# A helical minibinder against a zinc peptidase

The starting design was a 69-residue minibinder that rested two helices against a zinc peptidase from Syntrophomonadaceae, of which the sequence here may be a single domain. Every structure and outcome below was computed, and nothing was measured.

Target sequence: MAFDILRLFATRGNTMLEMYKIAERENIDIEWQDFIPPVRGIYWAPTGIPPVIWLDKSLEHNHRLLRCVMAEELGHHFTTAGNCLCRTYFNYRDRLNVSRAEYRALRWAAEYLIPKRRLQKALRAGNDTLWGLAELFDVTEEMMKFRLGLMKCT

Starting design: MSPEERARLEAEYKRNRPYLERKVERARRAFERAGGDSPRYRRALRQYALQQIALEVYVGDYEDRAAAS

Predicted structure:
Amino acid sequence: MAFDILRLFATRGNTMLEMYKIAERENIDIEWQDFIPPVRGIYWAPTGIPPVIWLDKSLEHNHRLLRCVMAEELGHHFTTAGNCLCRTYFNYRDRLNVSRAEYRALRWAAEYLIPKRRLQKALRAGNDTLWGLAELFDVTEEMMKFRLGLMKCT
Amino acid sequence: MSPEERARLEAEYKRNRPYLERKVERARRAFERAGGDSPRYRRALRQYALQQIALEVYVGDYEDRAAAS
């Protein structure tokens, strides 16, 4: 497991390495699990226990999706008031709270993976297709579409 | 949602929900057996929490899709 993760860092550049360094610094354990769709990752930070990020094992074969899922789980950590919101995850029937928390986490991930300055530079250089931008930043098209939507709101 | 798509979603749910429920029950029994003072206890607690969350997310996603049609 640890060697496989390091190999991914070497082939995908420093963003995955940076995210694993962030998790270590934040005392977040990372564990791989088999999930049934639609679950791809879970962030859990209960009171009194170190946080854990669970990642779906199938992600090791889809590096762009892995980067996006990992960034979103870190987004939950940084945009959520830790322990209280982790209890909310046990009750997903609260649609409003889940939706707002998910949006904040996704926004954090999008801005982390696709920094505003670099996106503006790419656009000025003539990169204007969704597929091309997603390839340039090594993210899913869905992530890039979300990120571009954030630019219109400013 | 077409009637065919709805039938497919329901069939999938009827297969997957009991499977996830069995995983929760297995994890619950392992947690109850683990005792309160060991690395085994902490692993069992995490696995029990994981399976409960995974079941809850799956059920909620199905209910959202069923309600949207």

On the binder's first helix, Asn16, Tyr19 and Leu20 gathered around Ile36 in a target loop. The second helix laid Arg46, Ala49, Leu50 and Ile53 across the target's strands, and Val57, Tyr58 and Asp61 along that same loop. Each trial altered the template, meaning the best design up to that point, and was judged against it.

## The Ile36 loop and its surroundings

Trial 1 was Leu20His + Asp64Tyr. Leu20 had leaned on the target's Ile36, while Asp64 had no steady partner. Once these substitutions were made, the predicted interaction was severely undermined, and the pair was dropped. No reliable pose emerged. A polar ring may suit Ile36 poorly, but the two effects could not be separated.

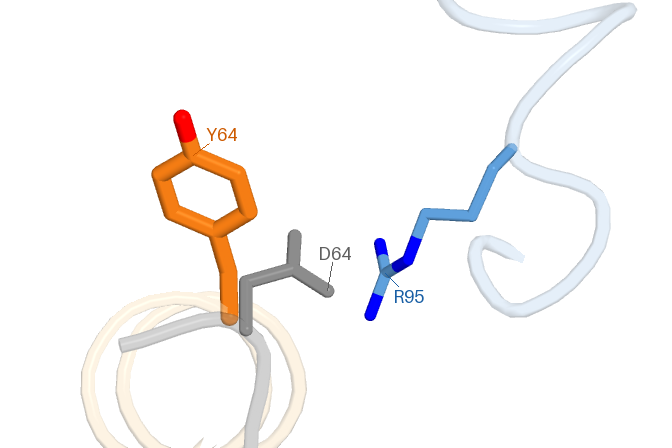
Asp64Tyr overlaid on the earlier pose near Arg95, with the old side chain gray, the new one orange and target residues blue. In every panel, a dashed line is a polar contact in that particular model; the text goes by what most predictions agree on, which may be fewer bonds.

Trial 2, Lys23Pro, replaced a lysine that only grazed the target's Asp34. I read the prediction as a large loss for binding, and lysine stayed. The binder could no longer be placed with confidence. Proline lacks the backbone NH that a helix needs for hydrogen bonding, so it probably distorted the first helix.

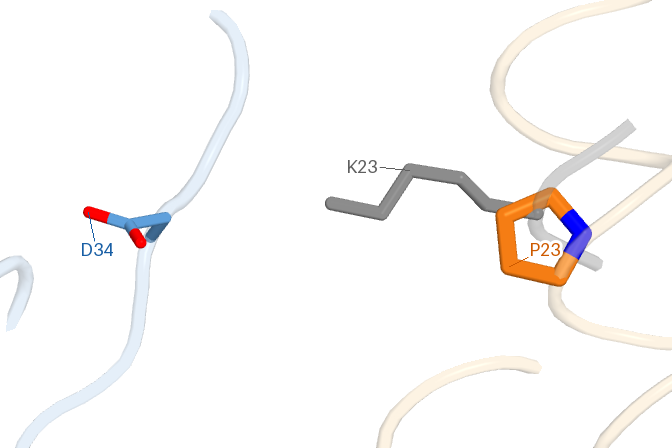
Lys23Pro beside the target's Asp34.

Trial 3, Asp61Asn, changed a residue resting on the target's Pro38. Relative to the template, predicted binding improved, and this variant became the template. Asn61 kept that contact, and the binder's Arg46 now also lay against the target's Trp44. Asparagine is nearly the same shape as aspartate, so shedding a negative charge beside a nonpolar ring was the likely benefit.

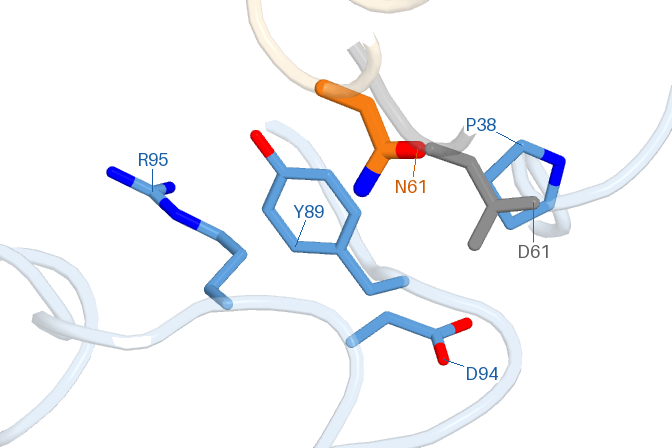
Asp61Asn with the target's Pro38, Tyr89, Asp94 and Arg95.

## The strands around Trp44

Trial 4, Ala49Leu, enlarged a side chain that sat on the target's Trp44. The variant's predicted affinity came out behind the template's, so alanine remained. Leu49 still met Trp44, and the binder's Ile53 reached the target's Trp54, but Arg46 lost its contact with Trp44. The extra bulk may have kept the helix from settling closely.

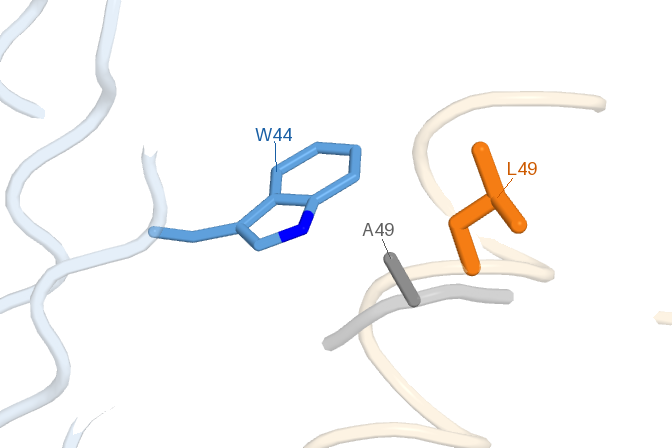
Ala49Leu against the target's Trp44.

Trial 5 was Arg46Met. The arginine had formed salt bridges with the target's Asp29 and Glu31 while lying against Trp44 and Val52. The computed outcome for engagement was a heavy loss, and the substitution was discarded. The complex had no dependable arrangement. Methionine is long and flexible but uncharged, which suggested that the positive charge mattered.

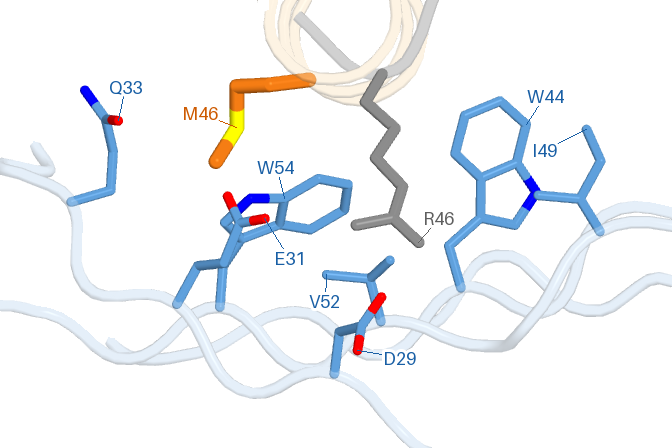
Arg46Met among the target's Asp29, Glu31, Gln33, Trp44, Ile49, Val52 and Trp54.

Trial 6, Arg46Pro + Leu50Gln, changed the same arginine along with a leucine nestled against the target's Gln33, Phe35 and Trp54. With both in place, the modelled interaction was badly weakened, and neither was kept. No convincing pose was found. The lost charge, a proline within the helix and a polar amide against aromatic rings could each have contributed.

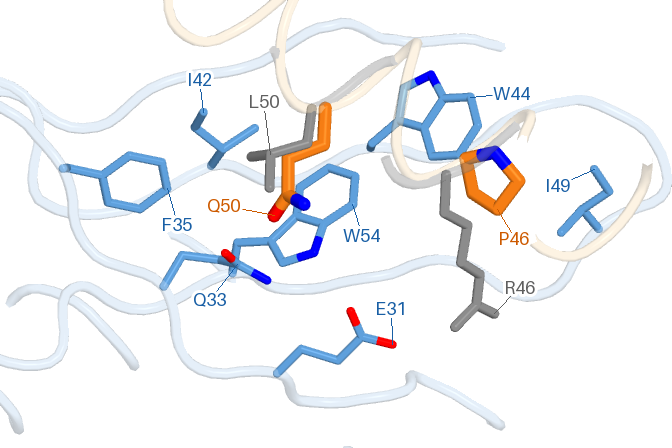
Arg46Pro + Leu50Gln overlaid on the earlier pose, with the target's Glu31, Gln33, Phe35, Ile42, Trp44, Ile49 and Trp54.

## Between the loop and the strands

Trial 7, Tyr19Val, shortened one of the side chains on the target's Ile36. As I read the prediction, it made little difference to binding, and the template kept tyrosine. Val19 scarcely reached Ile36, so the ring's contact was apparently dispensable.

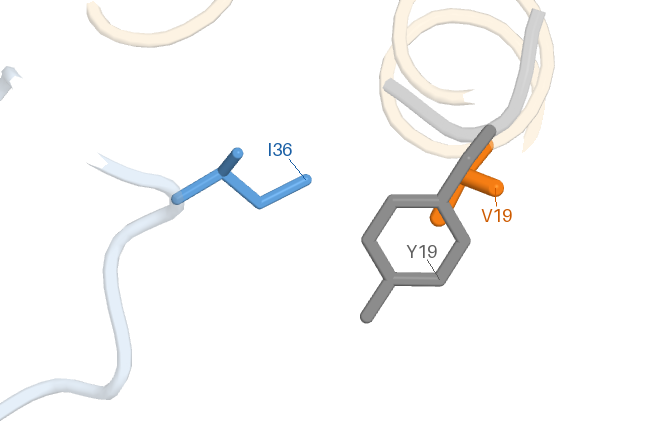
Tyr19Val next to the target's Ile36.

Trial 8, Arg46Ile, returned to the arginine paired with the target's Asp29 and Glu31. Predicted binding deteriorated sharply against the template, which stood unchanged. The binder's position was again uncertain. Like methionine, isoleucine offered nonpolar surface but nothing for the carboxylates, strengthening the case for a charge here.

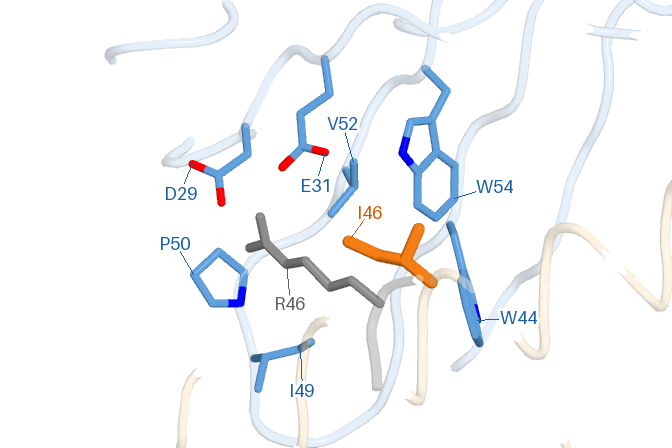
Arg46Ile with the target's Asp29, Glu31, Trp44, Ile49, Pro50, Val52 and Trp54.

Trial 9 combined Lys23Met + Tyr58Ile. Lys23 had brushed the target's Asp34, and Tyr58 had covered Ile36 and Pro38. The expected affinity fell far behind the template's, and the pair was set aside. No trustworthy pose resulted. Losing a broad ring against the loop was a plausible cause, although the lysine substitution could not be cleared.

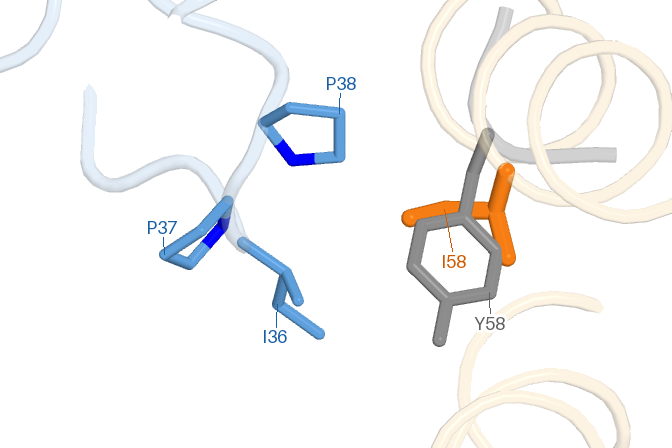
Tyr58Ile overlaid on the earlier pose beside the target's Ile36, Pro37 and Pro38.

Trial 10, Leu20Ser, changed the leucine on the target's Ile36 by itself. The predicted result for engagement was a loss, so leucine was retained. Ser20 hardly touched Ile36. The binder's Lys23 gained a hydrogen bond to the backbone of the target's Asp34, while Arg46 came off Trp44. The new bond apparently could not make up for the missing hydrophobic packing.

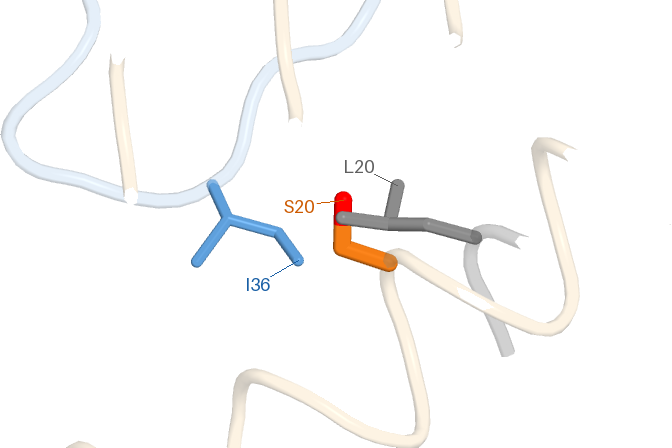
Leu20Ser beside the target's Ile36.

## Along the second helix

Trial 11 was Arg46Lys + Ile53Ser. Arg46 had bridged to the target's Asp29 and Glu31 and touched Trp44 and Val52, while Ile53 had met Ile42, Trp44 and Leu85. Once the pair was introduced, the predicted interaction was strengthened, and both substitutions entered the template. Lys46 kept the salt bridge to Glu31 and lay against Trp44 and Trp54, whereas Ser53 touched only Ile42. The charge survived and the smaller residues may have fitted more easily, but neither could be credited alone.

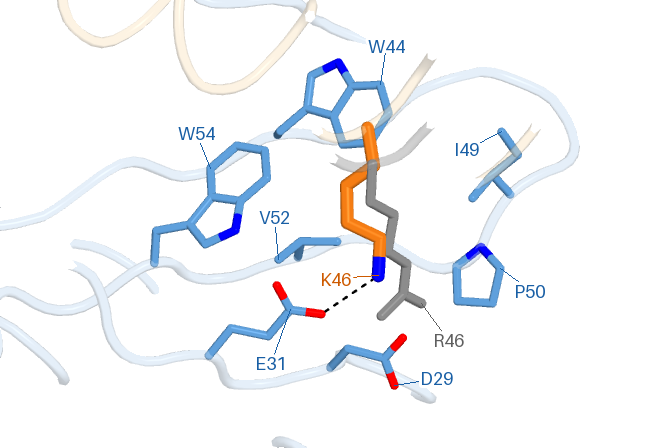
Arg46Lys with the target's Asp29, Glu31, Trp44, Ile49, Pro50, Val52 and Trp54.

Trial 12, Asn61Trp, put a large ring where asparagine had touched the target's Pro38. I took the prediction as essentially neutral for binding, and asparagine stayed. Trp61 still rested on Pro38. The binder's Leu45 gained the target's Ile49, but Lys46 lost Trp54 and Tyr58 lost Val39. That such different uncharged residues performed alike suggested that charge mattered more than size here.

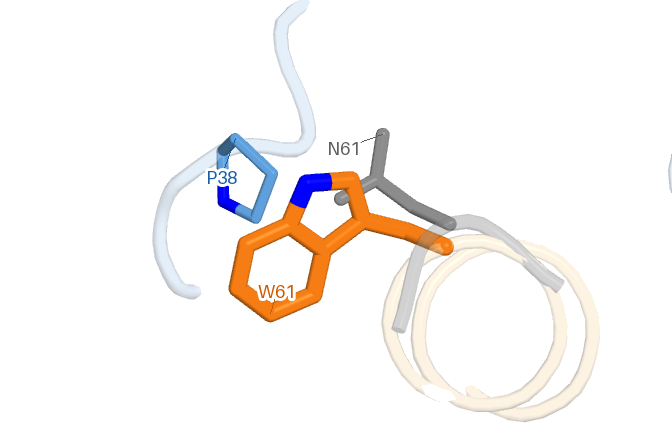
Asn61Trp against the target's Pro38.

Trial 13 was Leu20Asp + Ser53Phe, at positions that had contacted the target's Ile36 and Ile42, respectively. Compared with the template, modelled binding worsened greatly, and both were rejected. No pose could be assigned confidently. A carboxylate is a poor partner for isoleucine, and phenylalanine may have crowded the strands, though the blame could not be divided.

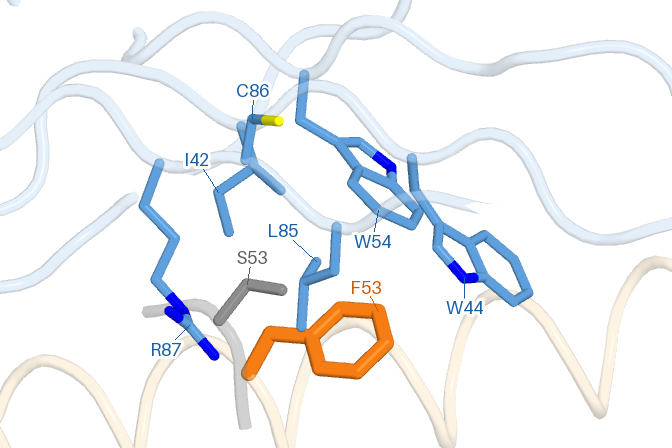
Ser53Phe among the target's Ile42, Trp44, Trp54, Leu85, Cys86 and Arg87.

## The patch from Phe35 to Ile42

Trial 14 was Leu50Phe + Ala54Tyr. Leu50 had touched the target's Gln33, Phe35 and Trp54, and Ala54 had sat on Phe35. Predicted affinity came out far below the template's, so neither was carried forward. Phe50 kept leucine's partners, and Tyr54 reached Phe35, Ile36, Val39 and Ile42, with a hydrogen bond to the Ile36 backbone. However, the binder's Leu20 lost Ile36, Lys46 lost Trp54 and Tyr58 lost Pro38. The added bulk probably won local contacts by prying the surrounding interface apart.

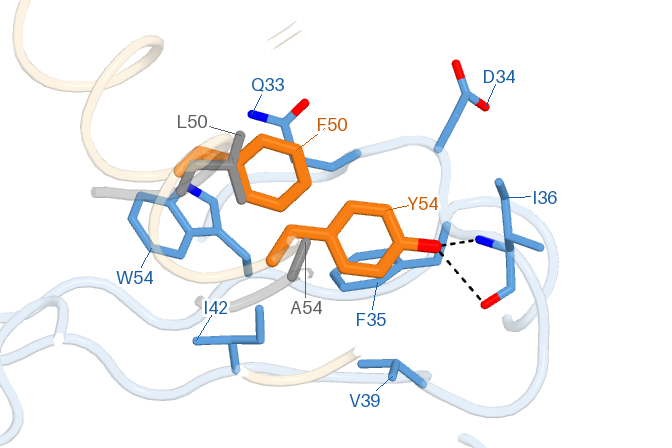
Leu50Phe + Ala54Tyr with the target's Gln33, Asp34, Phe35, Ile36, Val39, Ile42 and Trp54.

Trial 15, Val57Leu, lengthened a side chain lying on the target's Val39. The computed outcome for engagement was an improvement, and the variant became the template. Leu57 spanned Val39 and Ile42. The binder's Leu45 gained the target's Trp44, and Tyr58 traded Val39 for Pro37. Leucine likely filled available hydrophobic space, and it also favors helices more than valine does.

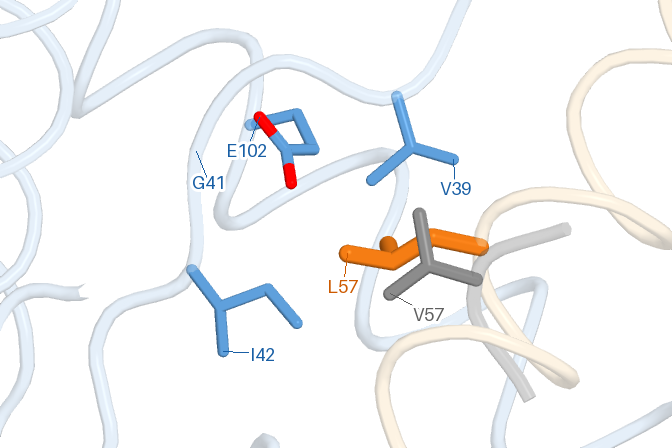
Val57Leu with the target's Val39, Gly41, Ile42 and Glu102.

Trial 16 was Ser53Trp + Glu63Asp. Ser53 had touched the target's Ile42, and Glu63 had only skimmed Arg95. After these substitutions, the predicted interaction was weakened, and the template stood. Trp53 contacted Ile42 and Trp44, while Asp63 had no consistent partner. Crowding at position 53 would fit the earlier trials, but the shorter acid may have contributed.

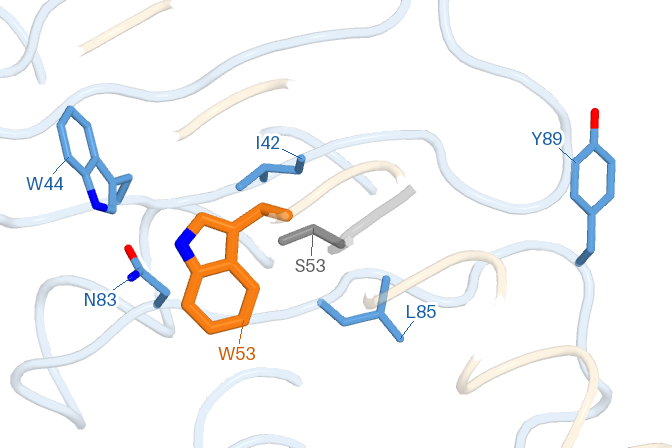
Ser53Trp among the target's Ile42, Trp44, Asn83, Leu85 and Tyr89.

## What the target wants from a binder

The best design, from trial 15, carried Arg46Lys + Ile53Ser + Val57Leu + Asp61Asn. It was predicted to bind far better than the starting design, with a confidently modelled interface.

Final design: MSPEERARLEAEYKRNRPYLERKVERARRAFERAGGDSPRYRRALKQYALQQSALELYVGNYEDRAAAS

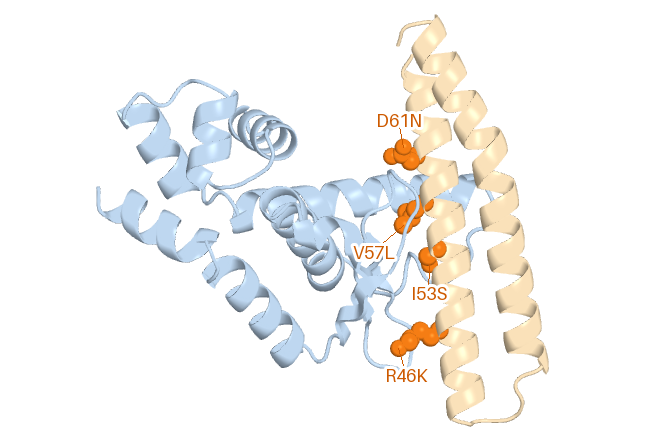
The whole final complex, with the target pale blue, the binder pale orange and side chains that differ from the start shown as orange spheres.

The predictions favored a positive side chain at binder position 46, able to pair with the target's Glu31 while lying against Trp44. They favored leucine at 20 for the target's Ile36 and at 57 for Val39 and Ile42, and an uncharged residue at 61 beside Pro38. Leu50 against the target's Phe35 and Trp54, and Tyr58 along the loop, also looked worth keeping, though both were changed only in pairs. Position 19 tolerated a smaller residue.

Where the second helix lay close to the target, the predictions favored small side chains: alanine at 49 and, less certainly, serine at 53 and alanine at 54. They argued against neutralizing position 46, making position 20 polar, putting proline in a helix, or adding bulk that gains contacts in one place while displacing those around it.